# Fitting a helical minibinder to a Chloroflexota nitroreductase

How does a small protein hold a surface that mixes oily side chains, acidic groups and exposed backbone? Nonpolar groups need close packing, while any polar group that gives up water needs a new partner. That is the problem posed by this site on a nitroreductase from unclassified Chloroflexota, whose sequence here may be just one domain of the protein.

The target sequence: MEDELVASGRFVRIEARGERTGLARRVTVGFVEDDEGPPGALLVAAGSSDTAWARNLVADPACRVRIGDRSFDAVAEPLEPAEHARAIRGLILRYGTPAEGLGHGPSFRLRPVAESTR

The starting 67-residue minibinder: SKFSEFKKEVESRGAKKAEEVFDILIKYSKSKKEGEKLVEELRKKGEGLSEKEMILNVFITAIIYFN

Folding the sequences together gives this model.
């Protein structure tokens, strides 16, 4: 189910280094496009204040993002309060989820990084 | 994670009806009151949907809330 949601572009997969282990950790989360950010940037939010993937991104913001046929490297940037509110509203609208209880977890911009040059 | 626990329980019960999956969603919600409110909204949203479509909507909500 999750693999199909990522392959169809409905959800994003984030791969990041585990905070304690250093091993790759994967999670599937909702997203919205960041129309106010750099091209290709996505906004994501944790469902609760104590989620492992959010802690991993705080510890090491480098991640790899997969959505549909596209994969890219990104840097996770914590959202400012106004950006967070916009992201939560966007998630509610995109997925049709109830608003009750959302918005209590950390949120990030996943900013695509350019291919490394010398 | 709560989503992983939710998913495992749905699979272990062999849940095939939306009502069974709703009960599990409530179990993993922050409180029974919040879970029941989520289920009420999901029932309203899902009027006229098939069992499979309703269950998909529950999984989408669980990803958003528990991941």
């Amino acid at each position: 189910m999750e693999d199909e949601l990522v392959a169809s572009g409905r959800f994003v997969r984030i791969e990041a280094r585990g905070e304690r282990t250093g091993l790759a950790r994967r999670v599937t989360v909702g997203f919205v496009e960041d129309d106010e950010g750099p091209p290709g940037a996505l906004l994501v939010a944790a469902g609760s204040s104590d989620t492992a993937w959010a802690r991993n991104l705080v510890a090491d913001p480098a991640c790899r993002v997969r959505i549909g046929d596209r994969s890219f490297d990104a840097v996770a940037e914590p959202l400012e309060p106004a950006e967070h509110a916009r992201a939560i509203r966007g998630l509610i609208l995109r997925y049709g989820t109830p608003a009750e209880g959302l918005g209590h977890g950390p949120s990030f911009r996943l900013r695509p990084v350019a291919e490394s040059t010398r | 994670s709560k989503f992983s626990e939710f998913k495992k329980e749905v699979e272990s019960r062999g849940a095939k009806k939306a009502e069974e999956v709703f009960d599990i969603l409530i179990k993993y919600s922050k409180s029974k009151k919040e879970g029941e409110k989520l289920v009420e909204e999901l029932r309203k949203k899902g009027e006229g949907l098939s069992e499979k479509e309703m269950i998909l909507n529950v999984f989408i909500t669980a990803i958003i809330y528990f991941n």

All structures and binding outcomes here come from computation, not experiment. Each trial mutates the binder and is compared with the working design, the best one so far.

## Nonpolar contacts across the site

Q: Binder Ile63, on helix 4, rests against the target's Phe11. What does Ile63Thr do?

A: Predicted binding is much weaker, and the variant cannot be placed reliably on the target. Threonine keeps isoleucine's branching but is shorter and carries a hydroxyl, which probably makes it a poor partner for an aromatic ring.

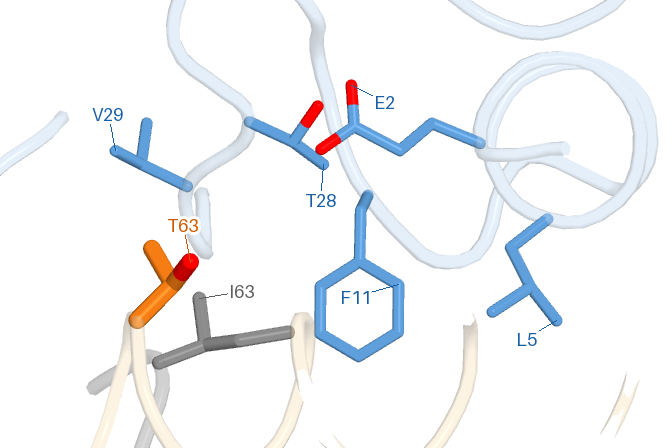
Ile63Thr near target Leu5, Phe11, Thr28 and Val29, with the old side chain gray, the new one orange and target residues blue. Here and below, any dashes link polar atoms that lie close in one sampled model; the text goes by what most predictions agree on, which may be fewer bonds.

Q: On helix 1, binder Phe3 lies against target Glu2. How does Phe3Ala fare?

A: It comes out behind in the prediction, with no dependable bound structure. Glutamate has a hydrocarbon stem beneath its charge, and alanine is presumably too small to cover it as a ring can.

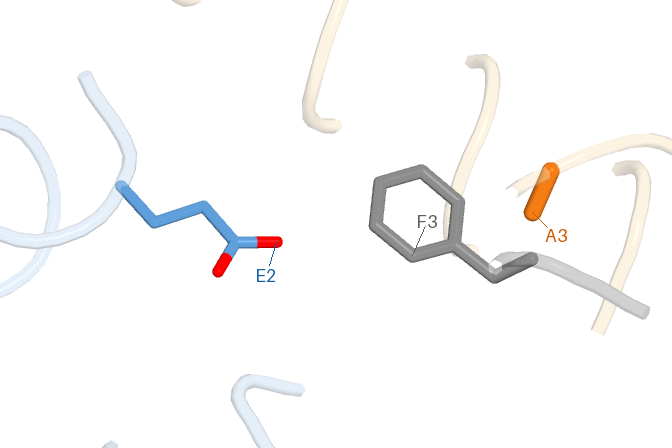
Phe3Ala beside target Glu2.

Q: Leu38, on the binder's helix 3, touches target Pro98. What follows from Leu38Ala?

A: The variant is expected to be a weaker binder, and its position on the target is uncertain. Proline offers a nonpolar ring, which a lone methyl group likely fails to reach.

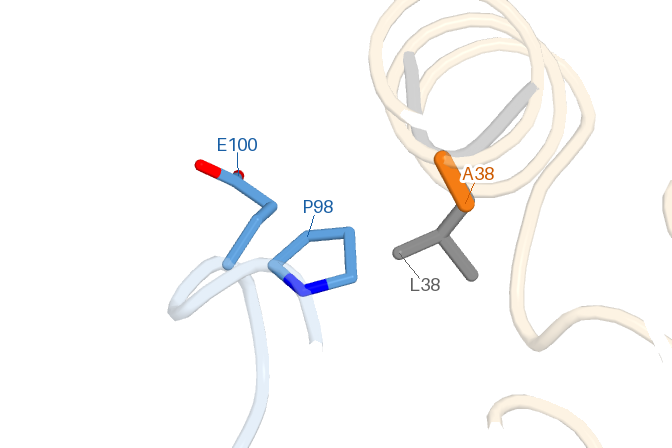
Leu38Ala, laid onto the earlier design's pose, with target Pro98 and Glu100.

## Charged side chains at the rim

Q: Binder Glu41, also on helix 3, leans on target Pro98 too. What happens when Glu41Asp shortens it by one carbon?

A: Predicted binding is about the same, so Glu41 stays. The aspartate only grazes target Thr97, which suggests that this position's contact with the proline contributes little.

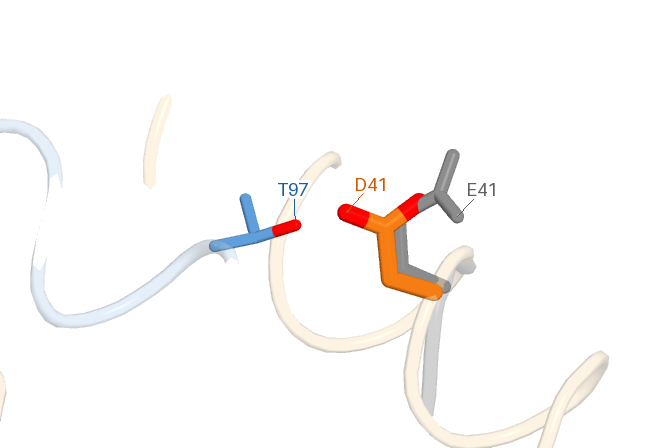
Glu41Asp near target Thr97, with the old binder laid onto the new pose.

Q: Lys7, on the binder's helix 1, forms a salt bridge with target Glu2. What is the effect of Lys7His?

A: The prediction hardly moves, and the working design keeps lysine. Histidine, shorter and mostly uncharged at neutral pH, just brushes Glu2. The salt bridge may be worth little because water competes for exposed charges.

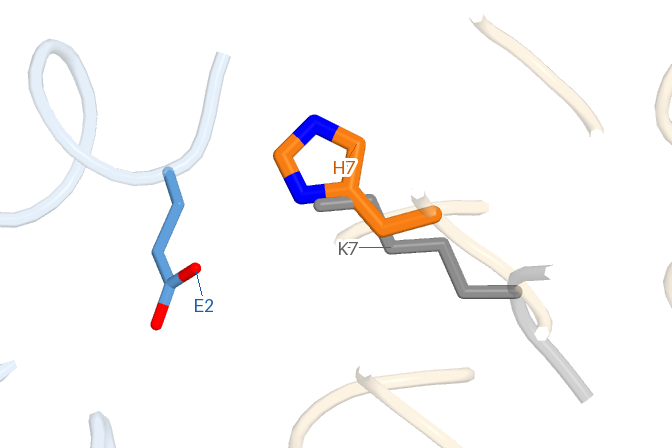
Lys7His next to target Glu2.

## The binder's tail and helices 3 and 4

Q: The binder's terminal Asn67 touches target Val27, hydrogen bonds to the backbone of Thr28 and makes a backbone-to-backbone bond with Gly47. What if Asn67Thr is combined with Leu38Arg, which replaces the leucine against target Pro98?

A: Predicted binding is weaker, and no convincing placement emerges. Arginine brings charge to a nonpolar contact, and threonine may not reach the backbone as asparagine does. Either or both could be responsible.

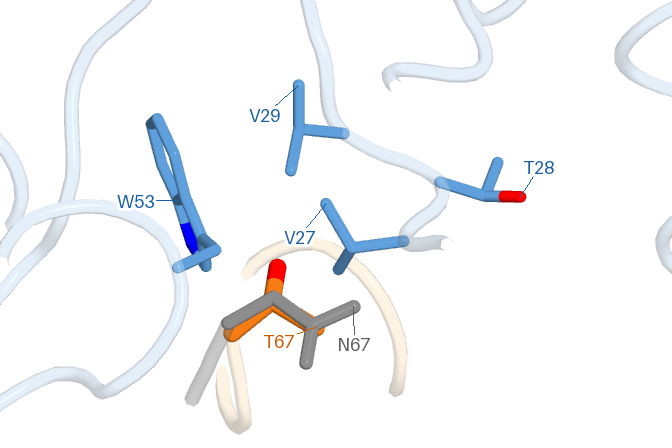
Asn67Thr among target Val27, Thr28, Val29 and Trp53.

Q: Binder Ile64, on helix 4, sits among target Phe11, Tyr95, Thr97 and Leu102. Where does Ile64His leave the design?

A: It falls far behind in the prediction, without a trustworthy bound structure. This largely nonpolar hollow probably suits a compact, branched hydrocarbon better than a flat ring whose nitrogens need partners.

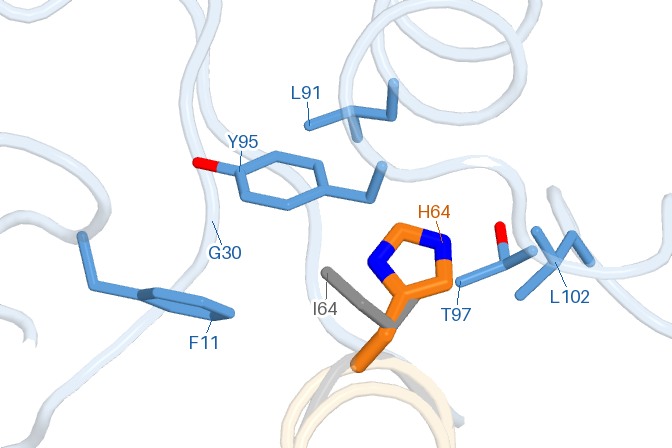
Ile64His, laid onto the earlier design's pose, with target Phe11, Tyr95, Thr97 and Leu102.

Q: Binder Asn67 meets target Val27 and the backbone of Thr28 and Gly47. What does Asn67Ile do on its own?

A: A much weaker binder is expected, and the model cannot settle where it sits. Isoleucine could pack against valine, but its side chain cannot hydrogen bond. The amide's pairing with the target backbone thus seems to matter more than extra nonpolar surface.

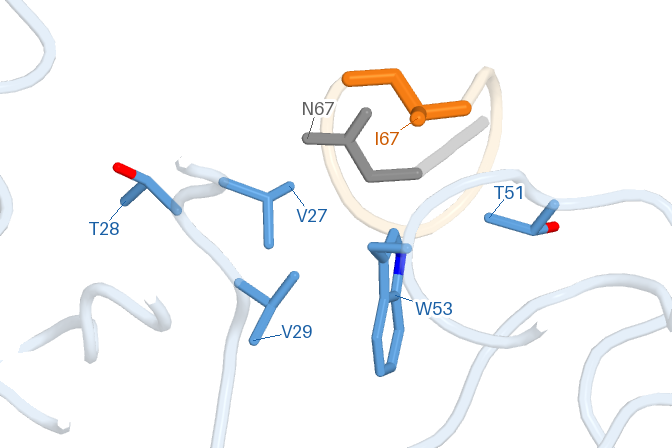
Asn67Ile near target Val27, Thr28, Val29, Thr51 and Trp53.

Q: Binder Lys45, on helix 3, hydrogen bonds to the backbone of target Gly96, while Phe59, on helix 4, rests on target Met1. How do Lys45Glu and Phe59His perform together?

A: The pair comes out behind in the prediction and leaves the binding arrangement unclear. Glutamate cannot donate a hydrogen bond to a backbone carbonyl, and histidine is a more polar neighbour for methionine. This trial cannot separate those possible costs.

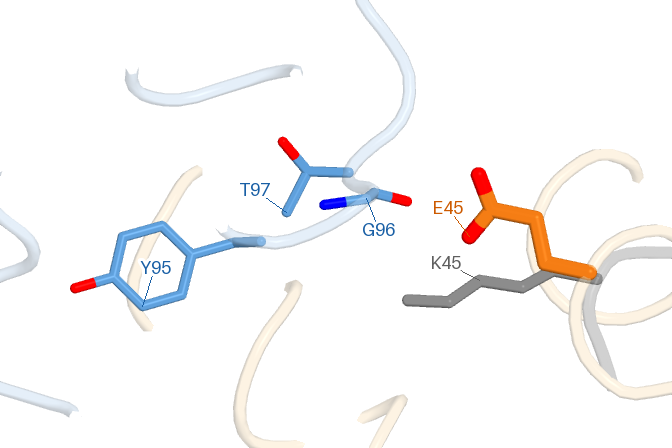
Lys45Glu, laid onto the earlier design's pose, with target Tyr95, Gly96 and Thr97.

Q: With Phe59 left alone, what comes of Lys45Tyr, which changes only the binder's link to the backbone of target Gly96?

A: Predicted binding weakens sharply, and no reliable complex is found. Tyrosine can donate a hydrogen bond, but its rigid ring may misplace the donor. Like glutamate, it also lacks lysine's positive charge.

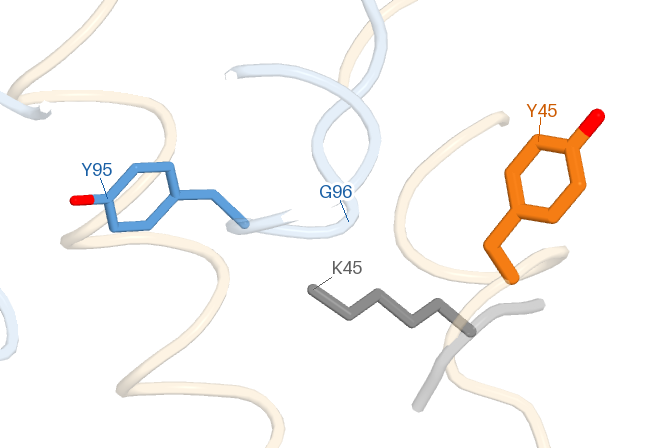
Lys45Tyr beside target Tyr95 and Gly96.

## Around the target's Glu2 and Pro98

Q: Binder Lys7 pairs with target Glu2, and binder Glu41 touches target Pro98. What happens when Lys7Leu and Glu41Met make both nonpolar?

A: The variant is expected to be a weaker binder, with no well-defined position on the target. Each site has accepted a different substitution, so neither original residue looks essential. Losing both charges may disturb the binder's surface, but the cause is unresolved.

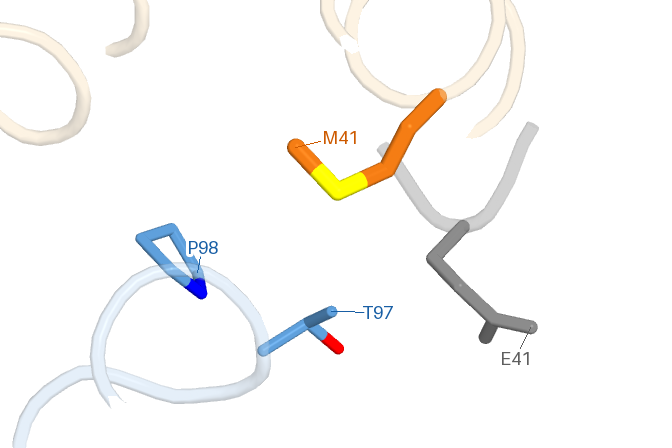
Glu41Met near target Thr97 and Pro98.

Q: What about Glu41Ile alone, a branched hydrocarbon in place of the binder's acid beside target Pro98?

A: It finishes roughly level in the prediction and is not adopted. Isoleucine packs against target Thr97 instead. Nonpolar character at position 41 therefore seems tolerable in itself, though it brings no evident gain.

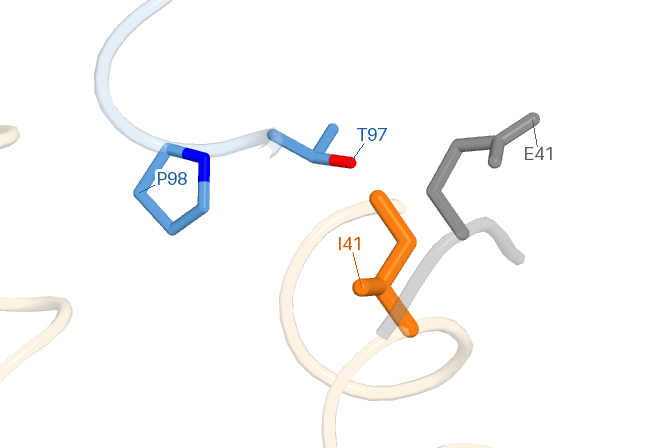
Glu41Ile with target Thr97 and Pro98.

Q: Binder Tyr65, on helix 4, hydrogen bonds to the backbone of target Pro98 and Glu100 and touches Gly101 and Leu102. How does Tyr65Leu compare?

A: Predicted binding is essentially unchanged, and tyrosine stays. Leucine gives up the hydrogen bonds but packs against target Thr97, Gly101 and Leu102. Either that packing compensates, or the bonds add little over those the backbone can make with water.

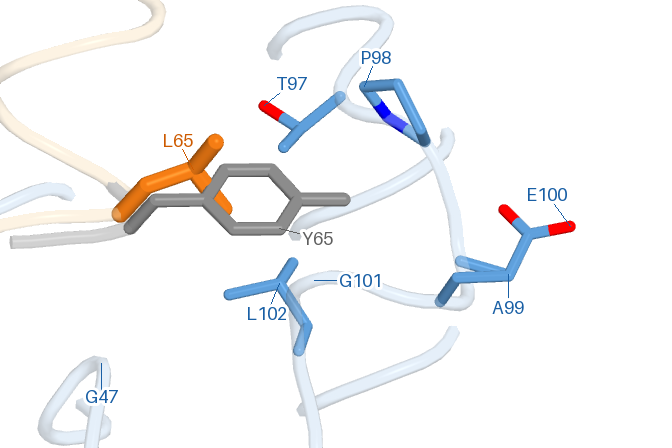
Tyr65Leu alongside target residues Thr97 through Leu102 and Gly47.

Q: Binder Phe3 lies on target Glu2, and Leu56, on helix 4, lies on target Met1. What do Phe3Tyr and Leu56Lys do together?

A: Predicted binding is stronger, and this becomes the working design. Tyr3 keeps the ring against Glu2 and adds a hydrogen bond to it, while Lys56 still packs on Met1. Elsewhere, binder Lys7 gains packing with Glu2, and Tyr65 with target Pro98.

Both new residues combine a hydrocarbon body with a polar tip, which plausibly suits the target's acidic amino-terminal end. Neither is tested alone, so the credit belongs to the pair.

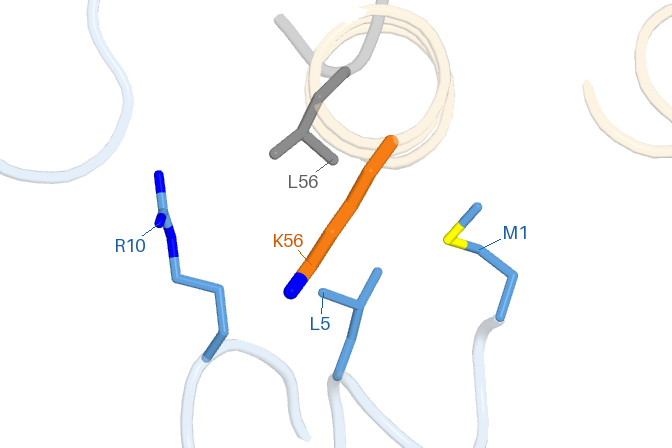
Leu56Lys near target Met1, Leu5 and Arg10.

Q: Binder Leu38 still rests on target Pro98. What does Leu38Val do in this working design?

A: It comes out behind in the prediction. Valine makes no consistent contact with the target, and binder Asn67 loses its backbone bond with target Gly47. Taken with the alanine result, this suggests that position 38 needs leucine's reach as well as its nonpolar character.

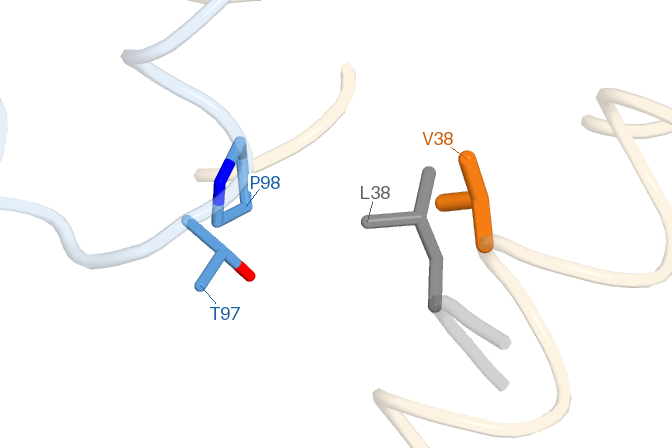
Leu38Val beside target Thr97 and Pro98.

Q: Thr61, on the binder's helix 4, also touches target Pro98 in the working design. What is the result of Thr61Tyr?

A: The variant is expected to be a stronger binder and takes over as the working design. Tyr61 packs against the same proline, so no new partner explains the gain. Aromatic faces often stack well on proline rings, and a broader contact is a reasonable guess.

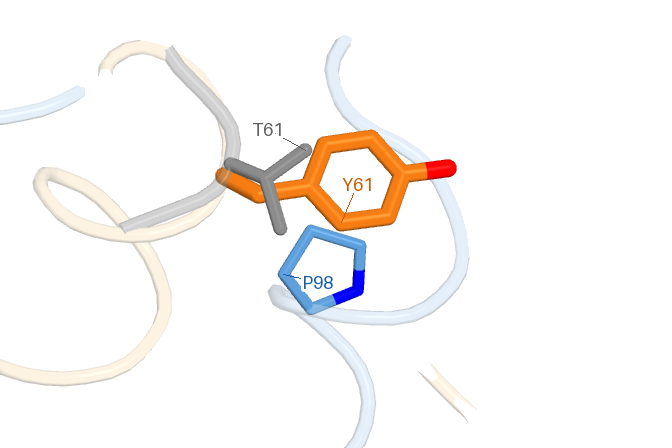
Thr61Tyr next to target Pro98.

## The Phe11 patch and neighbouring Thr97

Q: Binder Ile60, on helix 4, now contacts target Leu5 and Phe11. What happens with Ile60Leu, which only moves a methyl branch?

A: Predicted binding is far weaker. Leucine touches the same residues, but a salt bridge that the working design makes between binder Lys56 and target Glu4 disappears. The altered branching may shift the helix, although these contacts do not fully explain so large a drop.

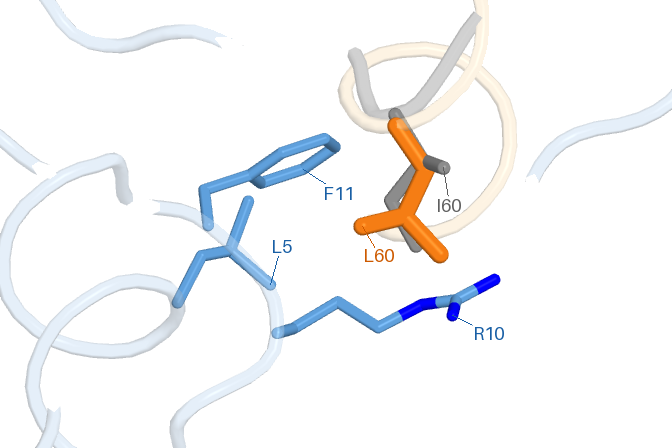
Ile60Leu among target Leu5, Arg10 and Phe11.

Q: In the working design, binder Glu41 now packs against target Thr97 and hydrogen bonds to it. How does Glu41Asp fare in this setting?

A: It comes out ahead in the prediction and is carried forward. Aspartate keeps both interactions with Thr97. Binder Asn67 gains packing on target Val27, while Tyr65 loses its contact with target Pro98.

A shorter side chain may hold the hydrogen bond at less cost in flexibility. That could explain why the same mutation made no clear difference earlier, when position 41 had no such bond. A mutation's value can depend on the rest of the design.

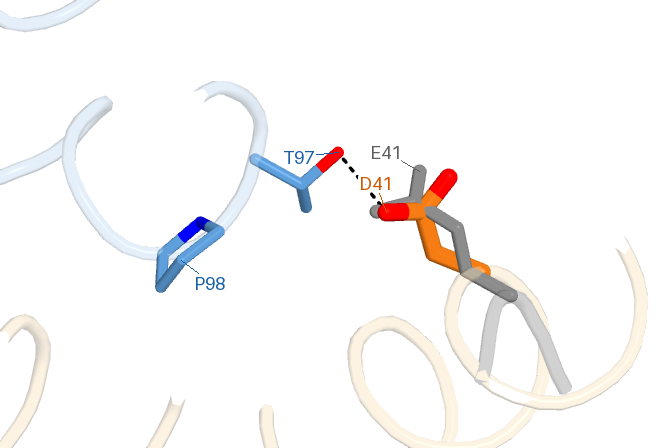
Glu41Asp beside target Thr97 and Pro98.

Q: Binder Ile64 now nestles against target Phe11, Tyr95, Pro98 and Ala99. What does Ile64Tyr do here?

A: A much weaker binder is expected, so isoleucine stays. Tyrosine touches Tyr95 and Pro98 but loses Phe11 and Ala99. Binder Tyr65 picks up Ala99, yet Lys37 and Leu38 both lose target Thr97, and Lys37 loses its salt bridge to target Glu100. As with histidine, a ring appears to fit this hollow badly, and here it may push helix 3 away.

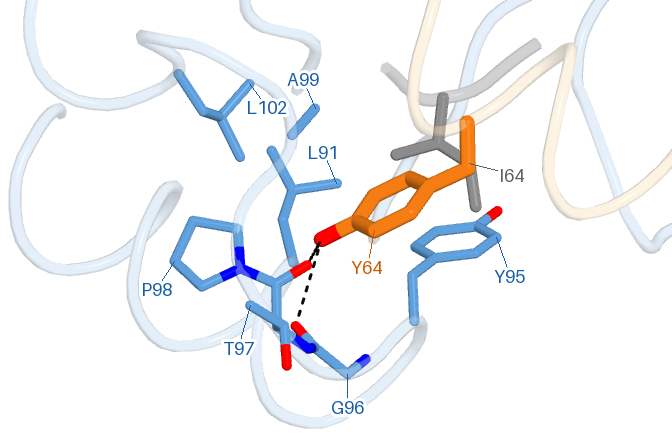
Ile64Tyr near target Leu91, Tyr95, Thr97, Pro98, Ala99 and Leu102.

## What the target asks of a binder

The best design overall carries Phe3Tyr, Leu56Lys, Thr61Tyr and Glu41Asp. Its predicted binding is much stronger than that of the starting design, and its interface is modelled with confidence.

Its sequence: SKYSEFKKEVESRGAKKAEEVFDILIKYSKSKKEGEKLVEDLRKKGEGLSEKEMIKNVFIYAIIYFN

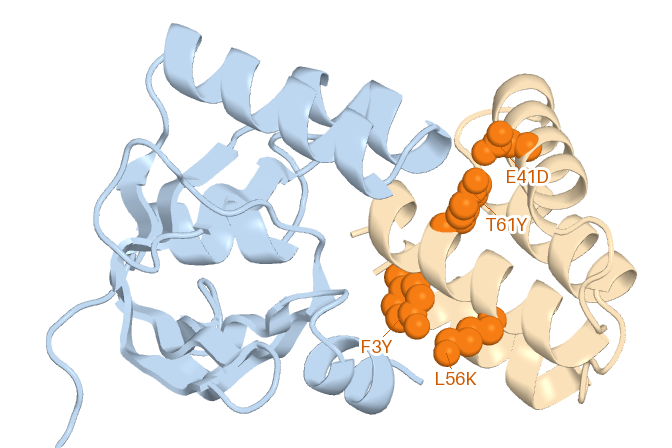
The whole final complex, with the target pale blue, the binder pale orange and side chains that differ from the start as orange spheres.

At the centre, the predictions favor isoleucine at binder positions 60, 63 and 64, gathered around target Phe11. Shape appears to matter as much as nonpolar character, since even leucine at 60 is costly. Around target Thr97 and Pro98, they favor leucine's reach at 38, tyrosine at 61 and a short hydrogen-bonding acid at 41.

At the edges, they favor Tyr3 and Lys56 as a pair, meeting target Met1, Glu2 and Glu4, and the amide of Asn67 against the backbone of target Thr28. Binder Phe59 on target Met1 and Lys37 paired with target Glu100 also contribute contacts, though neither is tested alone. Lys45 seems worth keeping, even though it shows no direct contact in the final model. Positions 7 and 65 allow some latitude, accepting histidine and leucine respectively in the starting design.

The predictions argue against a small polar residue at 63, rings at 64, shortened side chains at 3 or 38, and replacing the terminal amide with a hydrocarbon.